Scientist: The target is an excisionase-family DNA binding domain protein from Caldicellulosiruptor acetigenus: MEIINLQKQREKIKRATYNIEEIAKLLGVSYKLASKLVHSKGFPKIQIGRRILVPKDLFWDWLKTNPEIKI

The starting nanobody, numbered sequentially along its chain: QVQLQESGGGLVQPGGSLTLSCAASGYIADLIRDGWFRQAPGKENEGVAAIDIRDDKTTYADSVKGRFTISRDNAKDTVYLRMNSLKPEDTAIYYCASIHLDEGNGILLFYWGQGTQVTVSS

Co-folded model of the target and the binder:
């Protein structure tokens, strides 16, 4: 039961976040450009080990409030 | 800076049609992609359709393929979304978005419209 609950929590996190490759696909830009975007100053991200995850709601809110992004 | 203004939303019966427009104005950098996104209450933002400016390649969400068509009038700086065979699940706020890249200055520019409501209900 505890193992099943942990898998459900991990699945919720995956559904609540984008990785860089998903952002590249969403925006229709190269992975390199999406990576520069995600590494720009103040971009909303969570680092878990070597992985960078971007909360979906924060991603869209960031784009709406930061129309000009230095990369 | 670019301003985007959506229009064409409204209330429509299932099976009906609407055409959304998104007019761009202001100072325009190198446009690379126009698109439509939507968000229904309690749901994630969903990409609906996009058009690449260089080759006019279009992409669509599976849920709208065959029913929706994106097009662009470059002379008017306007992108359209023609929506046919509308279903209740198409009910959402529809946002147009433009992605521009100023390569000389290394600036990525995102512009969003304010959104237009589409409601499909009998």
């Amino acid at each position: 039961m505890e193992i099943i609950n942990l898998q459900k929590q991990r699945e919720k996190i995956k559904r609540a976040t984008y990785n860089i490759e998903e952002i590249a696909k969403l925006l229709g830009v190269s992975y390199k450009l999406a990576s520069k975007l995600v590494h720009s100053k103040g971009f909303p991200k969570i680092q878990i080990g070597r992985r960078i995850l971007v909360p979906k709601d924060l991603f869209w809110d960031w784009l709406k409030t930061n129309p000009e992004i230095k990369i | 800076q670019v301003q985007l203004q959506e229009s064409g939303g409204g209330l429509v019966q299932p099976g009906g049609s609407l055409t959304l427009s998104c007019a761009a104005s202001g100072y325009i950098a190198d446009l690379i992609r126009d698109g439509w996104f939507r968000q229904a209450p309690g749901k994630e933002n969903e990409g609906v359709a996009a058009i690449d400016i260089r080759d006019d390649k279009t992409t669509y969400a599976d849920s709208v393929k065959g029913r929706f068509t994106i097009s662009r009038d470059n002379a008017k700086d306007t992108v359209y979304l023609r929506m046919n065979s509308l279903k209740p699940e198409d009910t959402a706020i529809y946002y147009c978005a433009s992605i521009h890249l100023d390569e000389g200055n290394g600036i990525l520019l995102f512009y969003w419209g304010q959104g237009t409501q589409v409601t499909v209900s009998s």

Colleague: All structures and outcomes here are computed predictions, untested by experiment.

Scientist: The first trial is G106L, in the binder's CDR3 loop. What happens?

Colleague: The predicted stability of the complex is essentially unchanged. Gly106 forms a backbone hydrogen bond with the target's Ile71, and leucine keeps it while laying its side chain against that residue. The extra contact brings no clear gain, so the starting design remains the parent, the running best on which each edit is made.

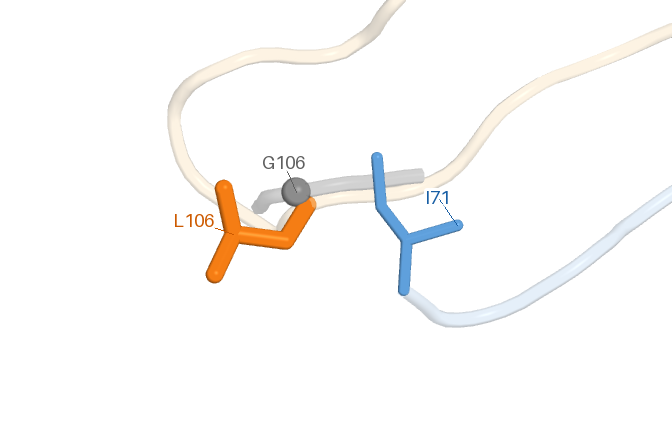
G106L beside Ile71, with the old side chain in gray, the new one in orange and target residues in blue. Dashes in these pictures mark polar contacts in a single prediction; the discussion ignores those that don't recur across predictions.

Scientist: What about F110M, further along CDR3?

Colleague: It is predicted to leave stability much as it is. Like phenylalanine, methionine rests against the target's Leu27 and Leu63 and hydrogen bonds through its backbone to Pro67. Nearby, the binder's Leu101 gains contact with target Leu33, and Leu108 with target Ile69, while binder Glu44 stops packing against target Lys56. A flexible hydrophobic chain seems able to replace the ring, but the parent keeps Phe110.

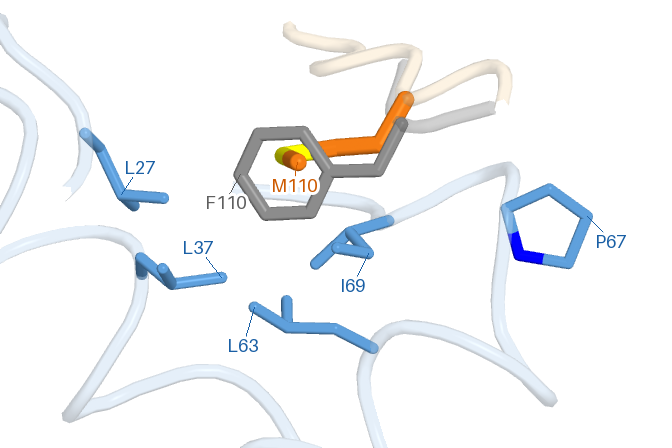
F110M among the target's Leu27, Leu37, Leu63, Pro67 and Ile69.

Scientist: And L101F, also in CDR3?

Colleague: The complex is predicted to be about as stable as before. Leu101 only grazes the target's Ile71, whereas the larger phenylalanine settles against both Ile71 and Leu33. There appears to be room for a ring, but little reward for it, and the edit is set aside.

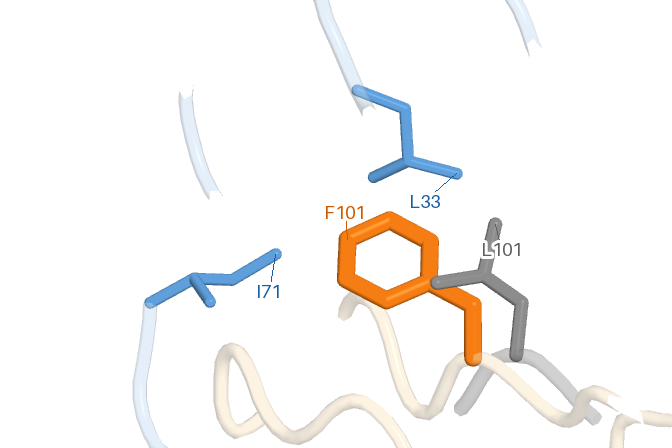
L101F with the target's Leu33 and Ile71.

Scientist: How does I32L fare in CDR1?

Colleague: No real change in stability is predicted. Isoleucine brushes the target's Val29, and leucine brushes its Leu33 instead. Trading one glancing hydrophobic contact for another probably changes little, and Ile32 stays.

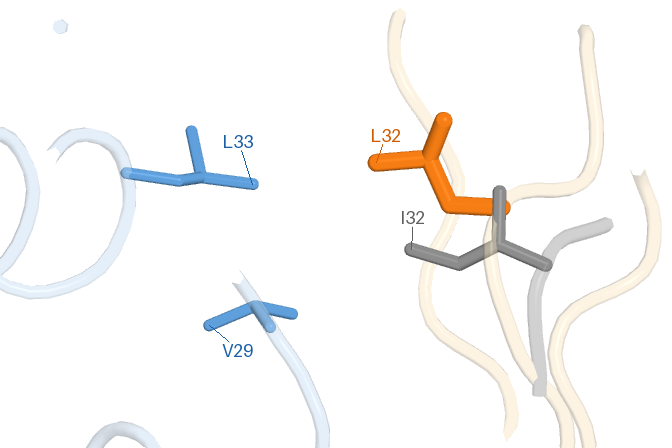
I32L near the target's Val29 and Leu33.

Scientist: What does D102Y do in CDR3?

Colleague: Its predicted effect is neutral. The edit replaces a negative charge with a large aromatic group, but neither residue makes lasting contact with the target. The parent carries on unchanged.

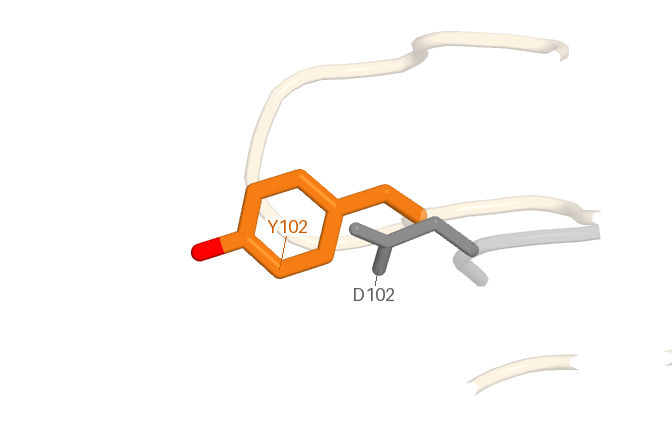
D102Y, with no target residue close enough to draw.

Scientist: Suppose position 110 takes another aromatic residue, with F110Y?

Colleague: That is predicted to destabilize the complex. Phe110 lies against the target's Leu27 and Leu63, and with tyrosine the binder can no longer be placed reliably. Since methionine is tolerated, I suspect the added hydroxyl, which is costly to bury among nonpolar side chains without a hydrogen bond partner. The edit is dropped.

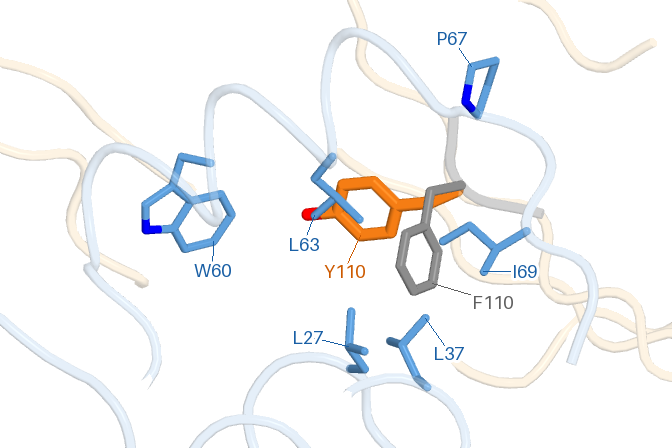
F110Y amid the target's Leu27, Leu37, Trp60, Leu63, Pro67 and Ile69.

Scientist: What comes of R33L, in CDR1?

Colleague: The prediction is that it destabilizes the complex. The binder's Arg33 lies against Gly28, in a target loop, and the leucine variant has no dependable binding geometry. Glycine offers mostly backbone, so a side chain that cannot hydrogen bond may be a poor neighbor. The parent retains arginine.

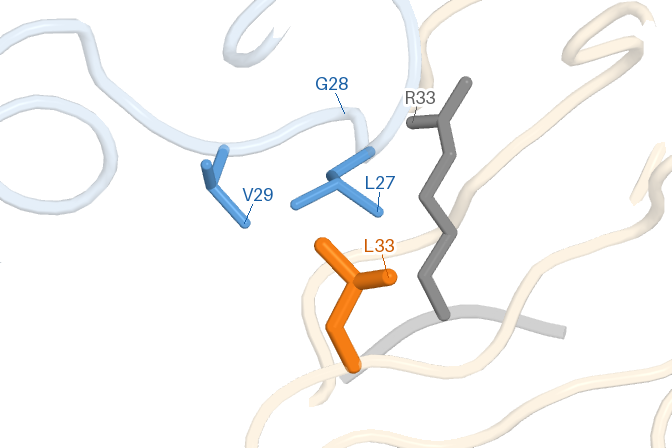
R33L beside the target's Leu27, Gly28 and Val29.

Scientist: And D55E, in CDR2?

Colleague: This edit is predicted to stabilize the complex. Glutamate keeps the negative charge and adds one methylene group, but neither residue touches the target consistently, so the contacts don't explain the gain. The Glu55 design becomes the parent.

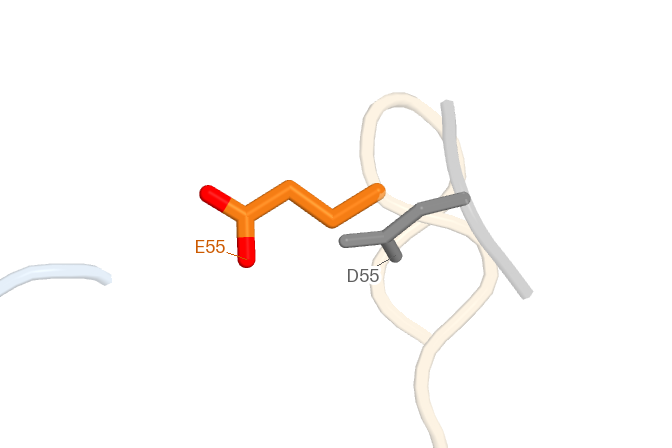
D55E, with the old binder laid onto the new pose and no target residue close enough to draw.

Scientist: Back in CDR3, what is the effect of L108Y?

Colleague: It is predicted to destabilize the complex severely. In the parent, Leu108 nestles among the target's Leu33, Leu37 and Ile71, while its backbone hydrogen bonds to Ile69 on a target strand. With tyrosine, the binder's placement becomes uncertain. This particular parent may struggle to accommodate a bulkier, more polar group there, though no reliable structure shows why. Leu108 stays.

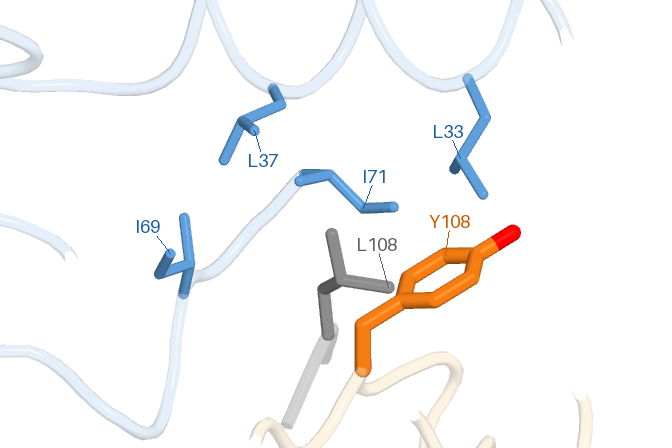
L108Y laid onto the parent's pose, with the target's Leu33, Leu37, Ile69 and Ile71.

Scientist: How about a smaller residue in that loop, with L101V?

Colleague: Valine is predicted to destabilize the complex. Leu101 just reaches the target's Ile71, and the variant yields no trustworthy arrangement of the two proteins. Given that phenylalanine is tolerated, valine may be too short, or its branching next to the backbone may disturb the loop. It isn't carried forward.

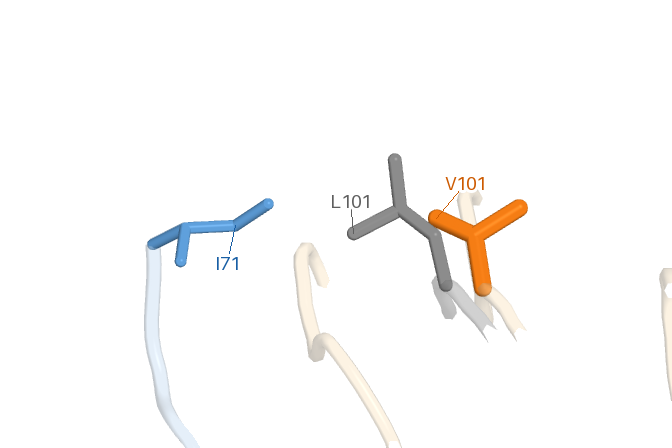
L101V near the target's Ile71.

Scientist: What happens with N105S, also in CDR3?

Colleague: It too is predicted to destabilize the complex. Asn105 makes only a faint contact with the target's Lys70, yet with serine it is unclear how the binder sits. So light a contact hardly explains the loss. Asparagine might help shape the loop, and the parent keeps it.

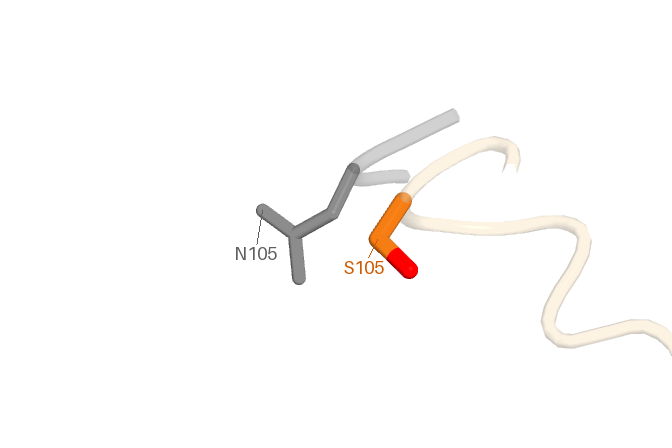
N105S, with no target residue near enough to be shown.

Scientist: And next door, G106I?

Colleague: Isoleucine is predicted to destabilize the complex. Gly106 supplies the backbone hydrogen bond to the target's Ile71, and the variant has no reliably modelled binding mode. Leucine is tolerated here, albeit on the earlier parent, so size alone is an unlikely cause. Isoleucine branches closer to the backbone and may restrict the shape the loop needs. Glycine remains.

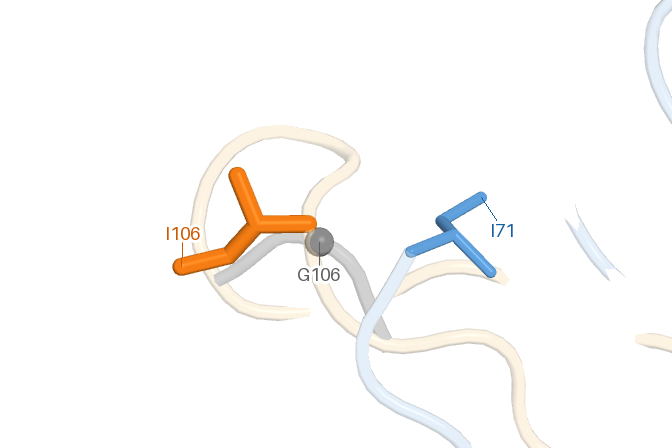
G106I next to the target's Ile71.

Scientist: What does L109K do, in the same loop?

Colleague: It is predicted to stabilize the complex greatly. Both leucine and lysine lie against the target's Glu68, but lysine brings a positive charge to this acidic neighbor. That plausibly helps, although no salt bridge is seen.

The surrounding contacts shift as well. The binder's Phe110 gains contact with target Trp62, its Tyr111 meets target Asn66, and its Trp112 forms a backbone hydrogen bond to that same asparagine. Binder Ile107 loses its contact with Glu68. Lys109 joins Glu55 in the new parent.

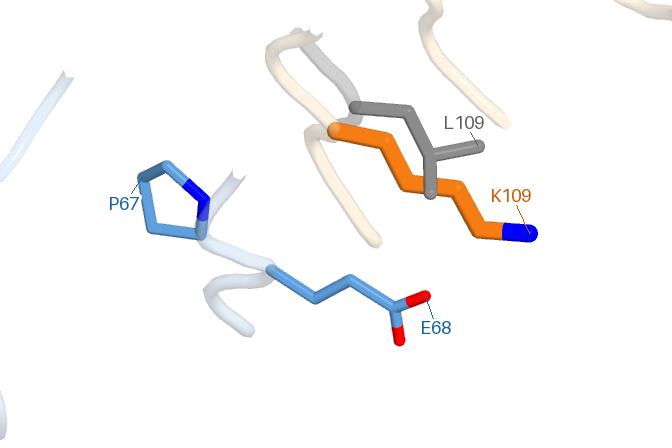
L109K with the target's Pro67 and Glu68.

Scientist: Returning to CDR1, how does R33S fare?

Colleague: Serine is predicted to stabilize the complex. In the current parent, Arg33 presses against the target's Leu27 and Gly28 and hydrogen bonds to their backbone. Serine preserves the hydrogen bonding with much less bulk. Taken with the leucine result, this suggests that a polar group matters more here than packing or positive charge.

Elsewhere, binder Asn45 gains a backbone hydrogen bond to target Trp60. In CDR2, Asp52 meets target Gly28 and Thr59 hydrogen bonds to the backbone of target Lys25, perhaps because serine allows a closer approach. The gain comes despite losing the salt bridge from binder Glu44 to target Lys56, along with the recent Phe110 and Tyr111 contacts with target Trp62 and Asn66. Ser33 is carried forward.

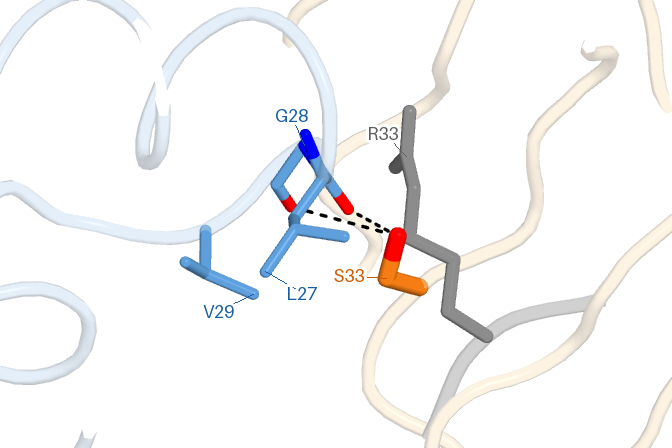
R33S alongside the target's Leu27, Gly28 and Val29.

Scientist: What does F110Y do on this parent?

Colleague: Once again, it is predicted to destabilize the complex. Phe110 now sits against the target's Leu37, Leu63 and Pro67. Tyrosine keeps the Leu63 and Pro67 contacts and the backbone hydrogen bond to Pro67, but loses Leu37. Binder Leu108 also comes away from target Leu33 and Ile71, and binder Asn45 loses its hydrogen bond to target Trp60.

New contacts from binder Asp52 to target Val29 and Ser30, and from binder Leu101 to target Ile71, apparently don't compensate. The hydroxyl seems to unsettle the hydrophobic cluster, and Phe110 stays.

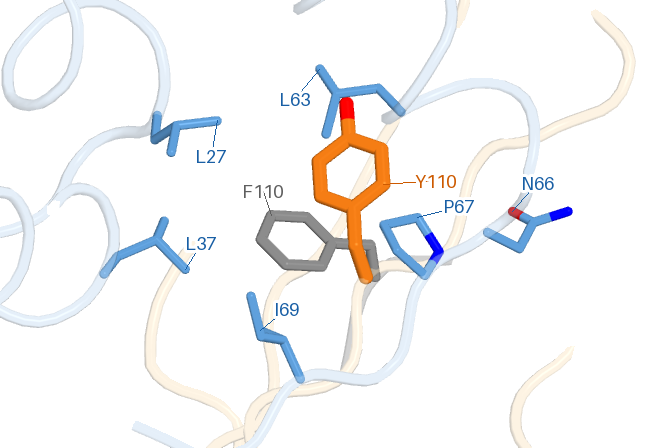
F110Y surrounded by the target's Leu27, Leu37, Leu63, Asn66, Pro67 and Ile69.

Scientist: And L108Y on this parent?

Colleague: This time, predicted stability is about the same. Tyrosine keeps leucine's contacts with the target's Leu33, Leu37 and Ile71, and the backbone hydrogen bond to Ile69. The binder's Ser33 and Asp52 gain packing against target Gly28 and Val29, respectively. Binder Asn45 exchanges its hydrogen bond to target Trp60 for one to Lys64, and binder Gly106 loses its bond to target Ile71.

The ring can therefore fit, and its earlier cost seems to depend on the parent. Lys109 and Ser33 are both new since that trial, so neither can be credited alone. With no gain, Leu108 is retained.

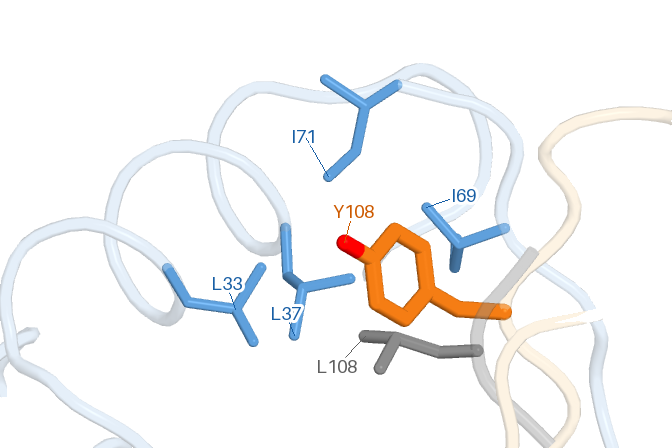
L108Y among the target's Leu33, Leu37, Ile69 and Ile71.

Scientist: Which design is best overall?

Colleague: The one combining D55E, L109K and R33S. It is predicted to form a far more stable complex than the starting design, and its interface is modelled with confidence.

Its sequence is: QVQLQESGGGLVQPGGSLTLSCAASGYIADLISDGWFRQAPGKENEGVAAIDIREDKTTYADSVKGRFTISRDNAKDTVYLRMNSLKPEDTAIYYCASIHLDEGNGILKFYWGQGTQVTVSS

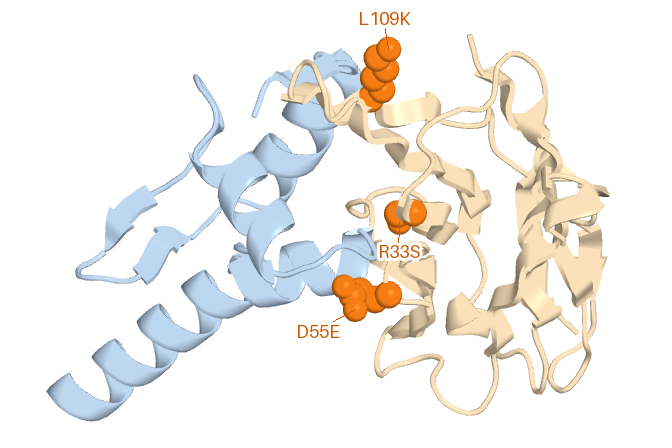
The whole final complex, with the target in pale blue, the binder in pale orange and side chains that differ from the start as orange spheres.

Scientist: So what does this target want from a binder?

Colleague: The predictions favor a CDR3 whose backbone, at Gly106, Leu108 and Phe110, hydrogen bonds to the target's Ile71, Ile69 and Pro67. Hydrophobic side chains cover the neighboring helices: Leu108 against target Leu33 and Leu37, Phe110 against target Leu37 and Leu63, and Ile99 against target Leu27. From the binder's framework, Phe37, Asn45 and Trp112 gather around target Trp60, though no trial edits them.

Polar choices bring the predicted gains. The binder does best with a positive lysine at 109 beside target Glu68, a small hydrogen-bonding serine at 33 facing the backbone of target Leu27 and Gly28, and, for unclear reasons, glutamate at 55.

The predictions argue against tyrosine at binder position 110, leucine at 33, valine at 101, serine at 105 and isoleucine at 106. Tyrosine at 108 is neutral at best, and added hydrophobic bulk at 101 or 106 offers no predicted advantage even when it makes new contacts.